# Editing a minibinder against a winged helix-turn-helix regulator

The target was a winged helix-turn-helix transcriptional regulator from a species of Allokutzneria.

Target sequence: MTVQLGATARDSGSCGGDLGPSGCQAHRVLDLIDGKWSVDVLLALKHGPVRHGQLRRAIGGVSQKMLTQTLRDLERARLVSREVRESTVTTVEYSLAPAGHSLLALLRQMHDWAVENISRPAYTT

Starting 65-residue minibinder: SLSPEAVAEIMIKFLSRYLESPELRKKLRRKVLKAYRESGGEDRQAILMTAFKIFKELLEEEKKS

Backbone model:
């Protein structure tokens, strides 16, 4: 019940929710959906592995620092996988993990349903 | 794959934004989580469809108040 300050600790006590340890992942994903670049990164990875520079160019407007942090957060939530490829030059590529694909599918379903079924605007908090 | 728990929580967050009443937002959460628990938590599509059904009922309730 006790609500703490803000942005990093979440009002609901991010890991103590109604669903126990499984709800902990849920809260982490919820926080990421609100992130400025998270959905853009997931969308950019939709069609397969991409390198950091390619992602930055594809998204546009994101700094290298912000993209690196976003990828780290998405990897920590197991929505994105980071793979090292060994060839003439060692490269690092990012791809959607299975949970990342599932999240994009869910977001699309919810968006499509809302467009068809909800005629009022979302309320701001 | 995205856990069924995450699906339920994401649905609650998304749909709550379209309800004005704090009481109905809490009711949405309670009903969706109850339905998730009663389903055994295995069918993510069933959770999604049930959450939509609950939301439509609560939206109608809000429109009448």
């Amino acid at each position: 019940m006790t609500v703490q300050l803000g942005a990093t600790a979440r009002d609901s006590g991010s890991c103590g929710g109604d669903l126990g340890p499984s709800g902990c992942q849920a809260h982490r994903v919820l926080d990421l959906i609100d992130g400025k670049w998270s959905v853009d990164v997931l969308l950019a990875l939709k069609h397969g592995p991409v390198r950091h520079g390619q992602l930055r160019r594809a998204i546009g407007g994101v700094s290298q620092k912000m993209l690196t942090q976003t990828l780290r957060d998405l990897e920590r939530a197991r929505l994105v996988s980071r793979e090292v490829r060994e060839s003439t030059v060692t490269t690092v590529e990012y791809s959607l993990a299975p949970a990342g694909h599932s999240l994009l599918a869910l977001l699309r379903q919810m968006h499509d349903w809302a467009v068809e079924n909800i005629s009022r605007p979302a309320y701001t908090t | 794959s995205l856990s069924p728990e995450a699906v339920a929580e994401i649905m609650i967050k998304f749909l709550s934004r379209y309800l004005e009443s704090p009481e109905l937002r809490k009711k949405l959460r309670r009903k969706v989580l109850k339905a998730y628990r009663e389903s055994g938590g295995e069918d993510r599509q069933a959770i999604l469809m049930t959450a939509f059904k609950i939301f439509k009922e609560l939206l109608e309730e809000e429109k009448k108040s």

The site was largely helical. The target offered hydrophobic side chains, including Leu30, Ile33, Leu103, Leu106, Met110 and Trp113, alongside polar Asp34 and Gln109. The binder approached mainly through helices 1 and 3.

Every structure and binding outcome described here was computed rather than measured. Each mutant was made from the running best, initially the starting design, and compared with it.

## Glu9Arg/Arg17Phe/Phe52Tyr

In binder helix 1, Glu9 lay against target Leu19 and Ala26, and Arg17 shared a backbone hydrogen bond with target Tyr123. Phe52, in helix 3, rested on target Met110 and Trp113.

The mutant was predicted to bind far worse. It could not be placed reliably, so the effects of charge reversal, charge loss and an added hydroxyl remained unresolved.

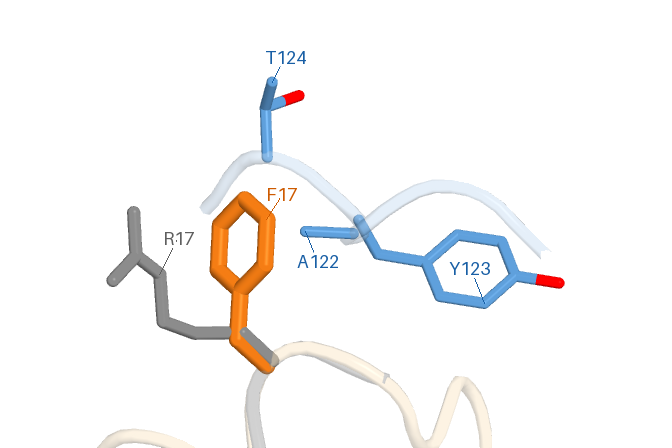
Arg17Phe overlaid on the earlier pose, with the old side chain gray, the new one orange, and target Ala122, Tyr123 and Thr124 blue. Here and below, any dashes link polar atoms that lie close in one sampled model; the text counts only contacts that most of the models share.

## Leu2Glu/Arg17Gln

Leu2, in the binder's opening loop, touched target Ser102 and Leu103, while Arg17 bonded through its backbone to target Tyr123.

These edits were expected to reduce affinity sharply, and no dependable arrangement emerged. Placing a carboxylate against a leucine may have been costly.

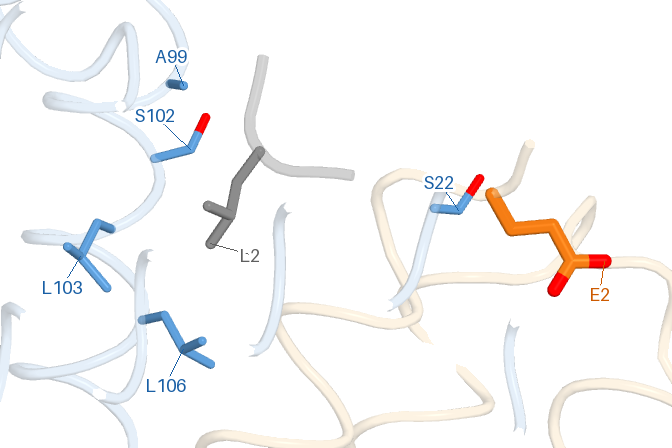
Leu2Glu superimposed on the earlier pose near target Ala99, Ser102 and Leu103.

## Leu2Gly/Glu5Asn/Glu20Asp

Binder Leu2 met target Ser102 and Leu103, Glu5 in helix 1 hydrogen-bonded to target Ser22, and loop residue Glu20 touched target Tyr123.

By the model, the mutant was much less likely to bind. Its position was uncertain, but every edit shortened a side chain, perhaps putting partners out of reach.

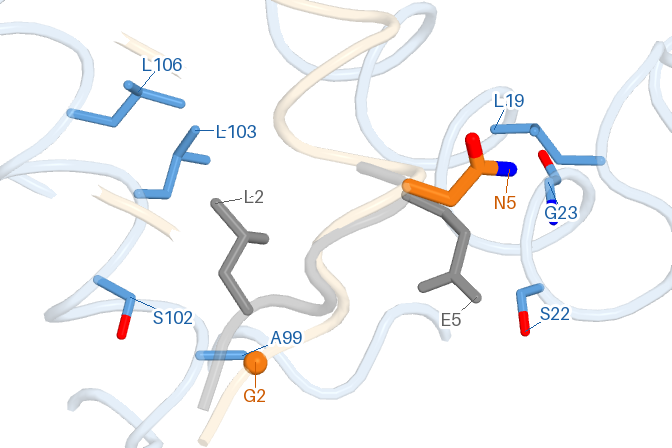
Leu2Gly/Glu5Asn overlaid on the earlier pose beside target Leu19, Ser22, Ser102 and Leu103.

## Leu48Pro/Phe52His/Lys56Leu

Along binder helix 3, Leu48 touched target Gln109, Phe52 covered target Met110 and Trp113, and Lys56 leaned on that same tryptophan.

The combination was predicted to destabilize the complex severely, leaving no trustworthy geometry. Proline lacks a backbone amide hydrogen and could have disrupted the helix.

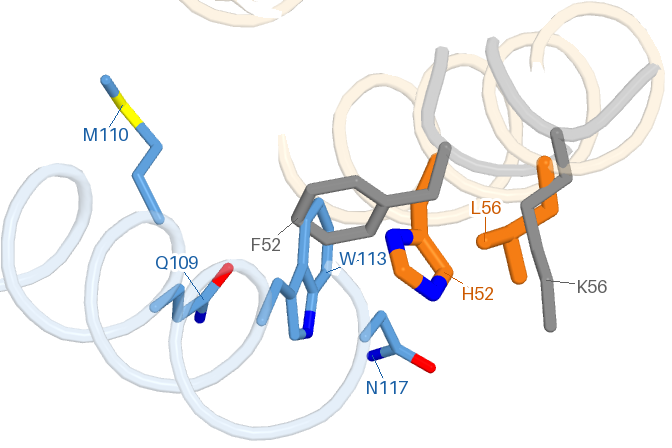
Phe52His/Lys56Leu near target Gln109, Met110 and Trp113.

## Tyr18Phe/Lys56Arg

Tyr18, in binder helix 1, nestled against target Ile118, Pro121 and Ala122 and made a backbone hydrogen bond with target Arg120. Binder Lys56 touched target Trp113.

Although conservative, the pair was predicted to be highly damaging. Without a reliable structure, neither the missing hydroxyl nor the bulkier cation could be blamed.

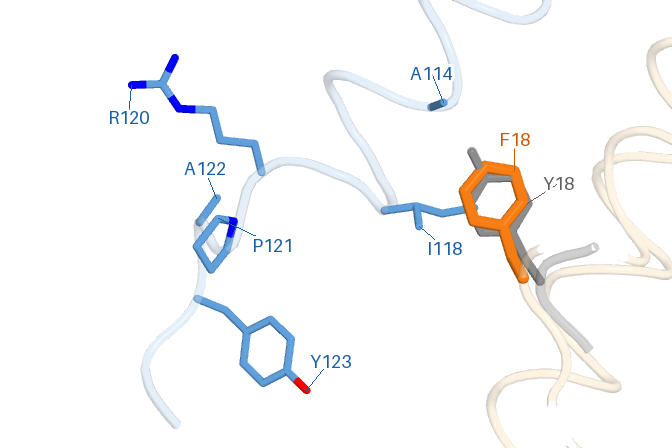
Tyr18Phe among target Ile118, Arg120, Pro121 and Ala122.

## Ile10Tyr/Glu20Met

Ile10, in binder helix 1, sat among target Val29, Leu30, Ile33, Leu106 and Met110. Binder Glu20 contacted target Tyr123.

Far worse binding was predicted, with no convincing placement. Tyrosine may have been too large and polar for this hydrophobic pocket.

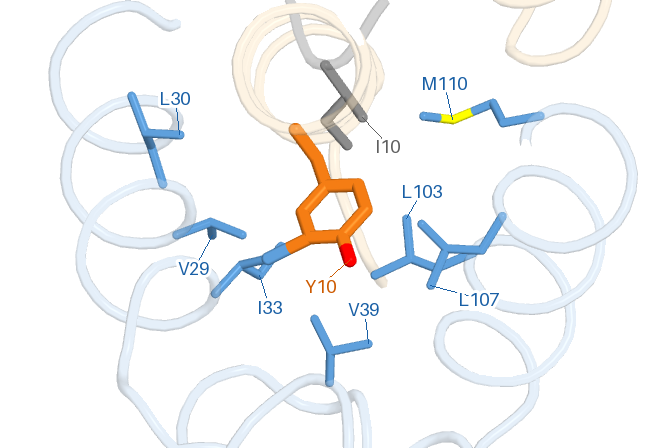
Ile10Tyr amid target Val29, Leu30, Ile33 and Met110.

## Lys13Glu/Leu15Lys/Arg29Tyr

In binder helix 1, Lys13 touched target Leu30 and formed a salt bridge with target Asp34, while Leu15 grazed target Trp113. Arg29, in helix 2, paired with target Asp18.

The edits were expected to reduce affinity greatly. The binding mode was unresolved, though repulsion between binder Glu13 and target Asp34 was a plausible contributor.

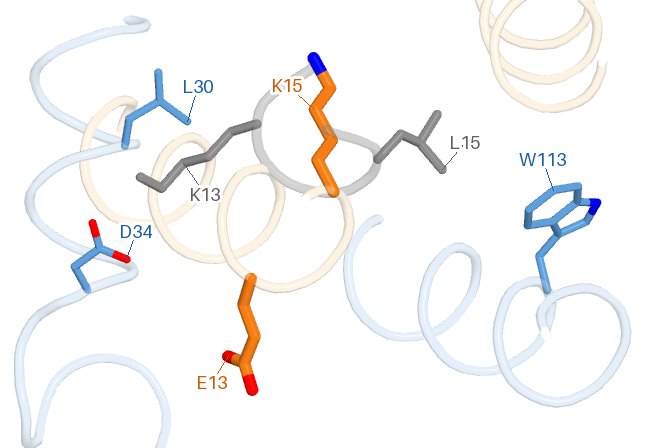
Lys13Glu/Leu15Lys superimposed on the earlier pose near target Leu30, Asp34 and Trp113.

## Ala6Val/Lys13His/Arg44Gln

Ala6, in binder helix 1, touched target Ala26, and Lys13 engaged target Leu30 and Asp34. Arg44, in helix 3, had no consistent partner.

This mutant was predicted to bind better and became the running best. Val6 reached target Gln25 as well as Ala26, while His13 stayed against target Leu30 and hydrogen-bonded to Asp34. Binder Ser3 lost its hydrogen bond to target Gln25. Added packing with a preserved polar pairing may have outweighed that loss.

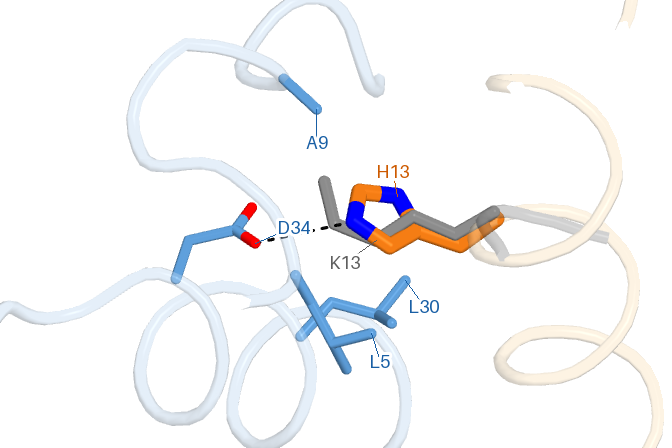
Lys13His beside target Leu30 and Asp34.

## Ile10Val/Phe14Val

In binder helix 1, Ile10 now contacted target Leu30, Ile33, Leu106 and Met110, and Phe14 met target Leu5, Met110 and Ala114.

The pair was expected to enhance affinity and was carried forward. Val10 sat against target Ile33, Leu103 and Leu106, and Val14 against target Met110. Binder Val6 gained target Val29 and binder Leu15 gained target Met110, although binder Arg29 lost its salt bridge. Smaller side chains perhaps let the helix settle more snugly.

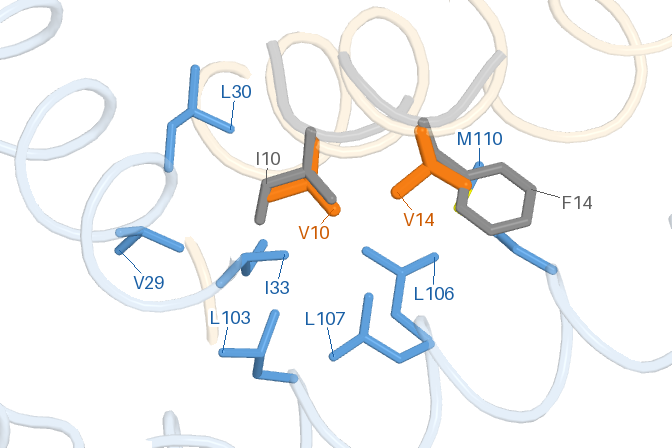
Ile10Val/Phe14Val facing target Ile33, Leu103, Leu106 and Met110.

## Ser1Thr/Glu5Asp

The binder's terminal Ser1 brushed target Pro98, Ala99 and Ser102, and Glu5 rested on target Ser22.

The edits were predicted to be tolerated, with essentially no change, and were not kept. Thr1 remained peripheral, Asp5 only skimmed target Ser22 and Gly23, and binder Met11 gained target Leu106. These small shifts may have balanced out.

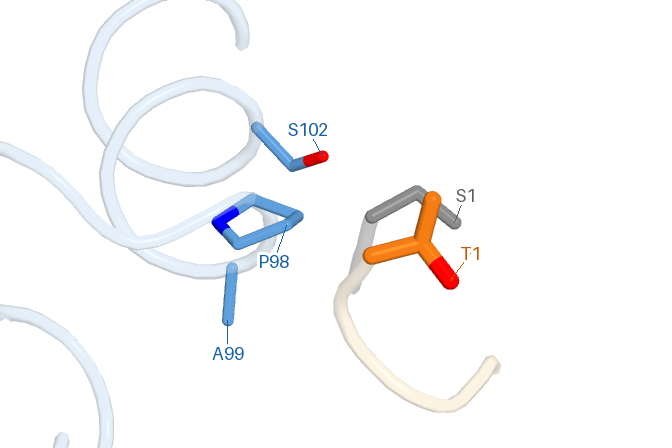
Ser1Thr near target Pro98, Ala99 and Ser102.

## His13Phe/Tyr18Phe

Binder His13 hydrogen-bonded to target Asp34. Tyr18 touched target Ala114, Ile118, Pro121 and Ala122 and bonded to Arg120.

The model made this mutant far less likely to bind. Phe13 lay against target Leu30, Ile33 and Asp34 without a hydrogen bond, and Phe18 retained only target Ile118. Binder Arg17 and Gln45 also lost hydrogen bonds. Nonpolar rings apparently could not replace the polar interactions.

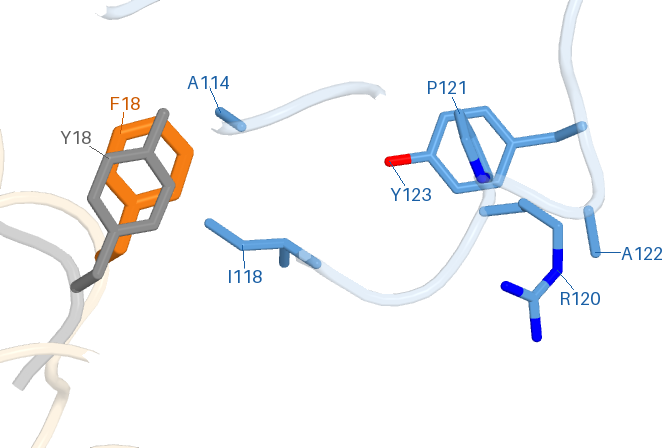
Tyr18Phe beside target Ala114, Ile118 and Arg120.

## Gln45Asn/Glu62Lys

In binder helix 3, Gln45 hydrogen-bonded to target Gln109, and Glu62 formed a salt bridge with target Arg120.

Strong destabilization of the complex was predicted. Asn45 scarcely reached its partner, Lys62 had none, and binder Arg17 and Tyr18 lost their backbone hydrogen bonds. Both the shorter amide and the reversed charge could have contributed.

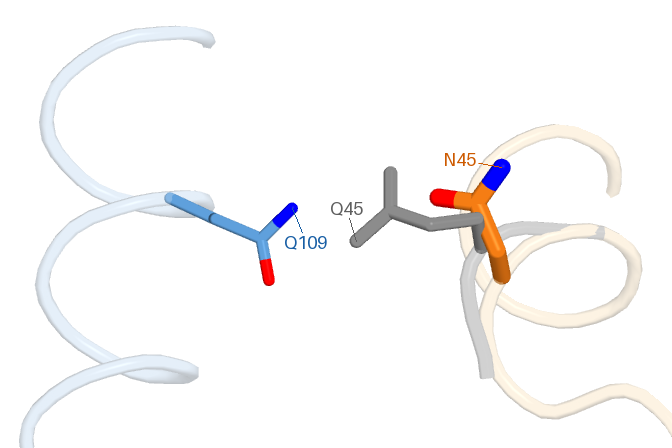
Gln45Asn opposite target Gln109.

## Glu20Asn/Gln44Arg

Binder Glu20 touched and hydrogen-bonded to target Tyr123, while Gln44 grazed target Leu106.

The mutant was predicted to bind worse. Asn20 made no lasting contact, and Arg44 merely brushed target Ser102. Hydrogen bonds from binder Tyr18 and Gln45 also disappeared, suggesting a disturbance beyond the edited positions.

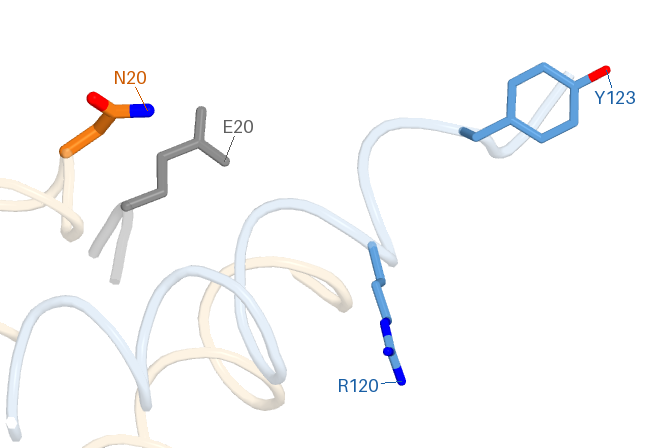
Glu20Asn near target Arg120 and Tyr123.

## Ser1Arg/Glu20Leu

Binder Ser1 skimmed target Pro98, Ala99 and Ser102, and Glu20 hydrogen-bonded to target Tyr123.

Reduced affinity was expected. Arg1 stayed peripheral, while Leu20 touched the tyrosine without bonding to it. Binder Gln45 lost its hydrogen bond and Leu59 left target Arg120, so weaker polar anchoring was one possible cause.

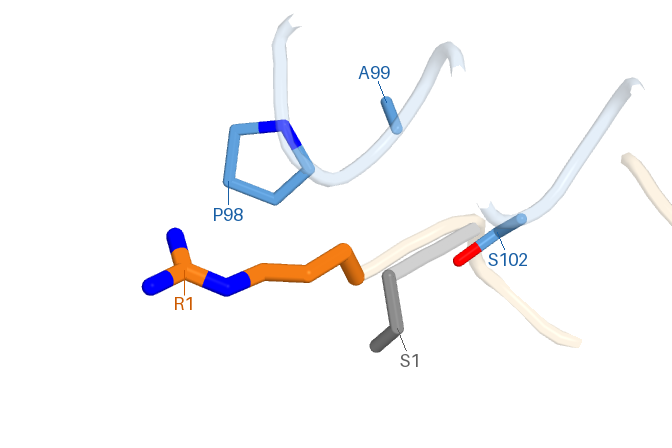
Ser1Arg beside target Pro98, Ala99 and Ser102.

## Arg17Lys/Met49Asn

Binder Arg17 by now formed a salt bridge with target Asp34 besides its backbone bond to target Tyr123. Met49, in helix 3, had no regular target contact.

The pair was predicted to be advantageous, and the mutant became the running best. Lys17 kept only the salt bridge, and Asn49 remained unengaged. Binder Met11 and Leu48 gained target Leu106 as binder Val7 lost it. This repacking may have helped, but the contacts did not show which edit was responsible.

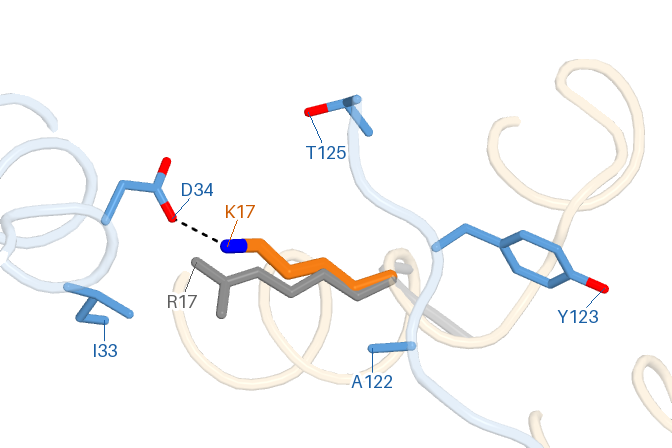
Arg17Lys near target Ile33, Asp34 and Tyr123.

## Ser1Phe/Met11Val/Leu48Asn

Binder Ser1 lay loosely by target Pro98, Ala99 and Ser102. Met11, in helix 1, and Leu48 both touched target Leu106 and Met110, with Leu48 also meeting target Gln109.

By the model, this mutant was less likely to bind. Phe1 and Val11 kept their predecessors' partners, but Asn48 only grazed target Leu106 and Gln109. A polar amide probably suited this hydrophobic patch poorly.

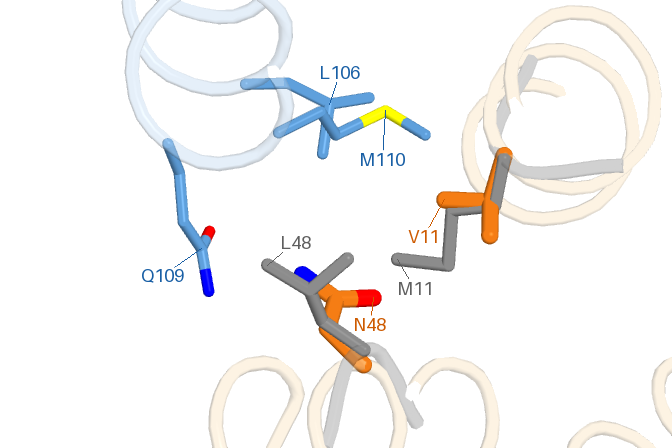
Met11Val/Leu48Asn facing target Leu106, Gln109 and Met110.

## Glu20Lys/Phe52Met

Binder Glu20 no longer had a steady partner, while Phe52 covered target Met110 and Trp113.

The edits were predicted to be severely damaging. Lys20 was unengaged, Met52 retained both partners, and binder Leu48 lost target Leu106. These modest changes did not explain so large an effect.

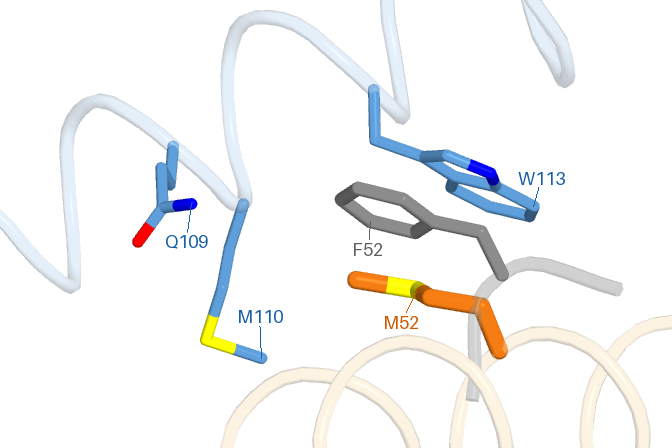
Phe52Met beside target Gln109, Met110 and Trp113.

## Lys56Phe/Leu59Ala

In binder helix 3, Lys56 lay along target Trp113, and Leu59 now lacked a persistent contact.

Much worse binding was predicted. Neither new residue engaged the target, binder Gln45 lost its hydrogen bond, and binder Met11 and Leu48 lost some packing. Lysine's flexible, cationic chain may have suited the tryptophan face better than a rigid ring.

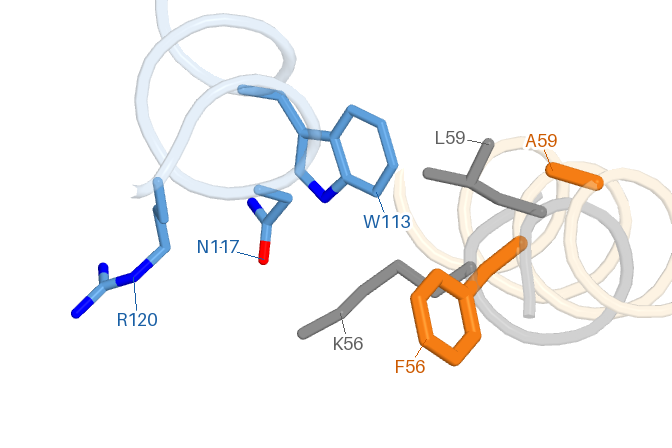
Lys56Phe/Leu59Ala near target Trp113, Asn117 and Arg120.

## Met11Val/Tyr18Leu/Phe52Met

Binder Met11 touched target Leu106 and Met110, Tyr18 met target Ile118, and Phe52 spanned target Met110 and Trp113.

This combination was expected to reduce affinity. Val11 kept its partners, but Leu18 hardly reached target Ile118 and Met52 held only target Trp113. Losing aromatic bulk perhaps outweighed a new contact between binder Gln44 and target Leu106.

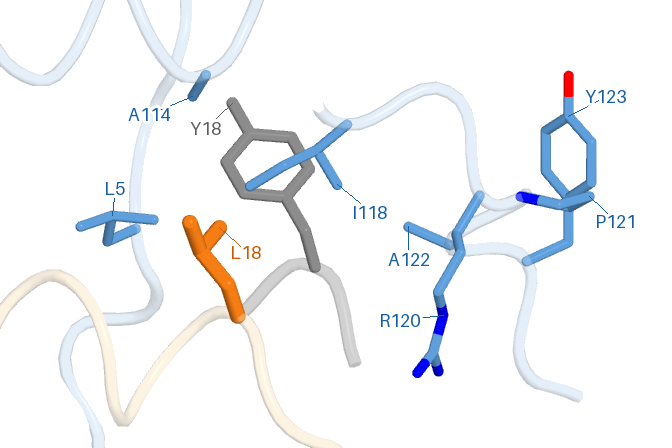
Tyr18Leu among target Ala114, Ile118 and Pro121.

## The final design

The overall best carried Ala6Val/Ile10Val/Lys13His/Phe14Val/Arg17Lys/Arg44Gln/Met49Asn. It was predicted to bind far better than the start, with a confidently modelled interface.

Final sequence: SLSPEVVAEVMIHVLSKYLESPELRKKLRRKVLKAYRESGGEDQQAILNTAFKIFKELLEEEKKS

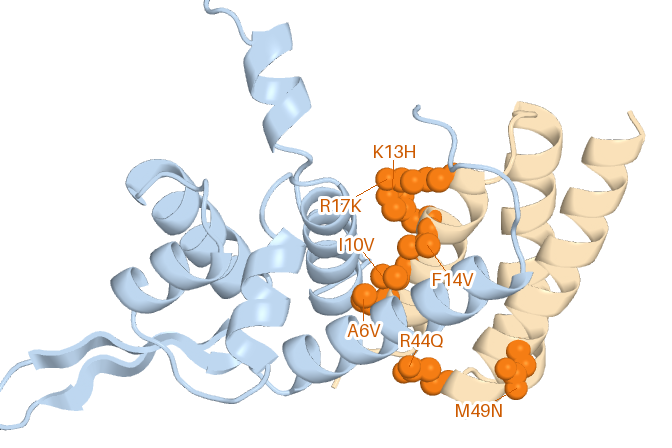
The final complex, with the target pale blue, the binder pale orange and side chains that differ from the start as orange spheres.

## What this target wants

The predictions favored compact hydrophobic residues on binder helix 1: valines at 6, 10 and 14, facing a target surface that included Ala26, Val29, Ile33, Leu103, Leu106 and Met110. Binder Leu2, Met11 and Leu15 extended this packing, and Tyr18 covered target Ile118. Target Asp34 was best served by a hydrogen-bonding histidine at binder position 13 and a positive lysine at 17.

On helix 3, they favored Gln45 to reach target Gln109, Leu48 against target Leu106 and Met110, and Phe52, Phe55 and Lys56 around target Trp113.

They disfavored mutants with a large ring at binder position 10, an acidic or nonpolar residue at 13, a shorter amide at 45, or replacements of Leu2, Tyr18, Glu20, Leu48, Phe52 or Lys56. Because edits always came in groups, these preferences remained inferences from combinations.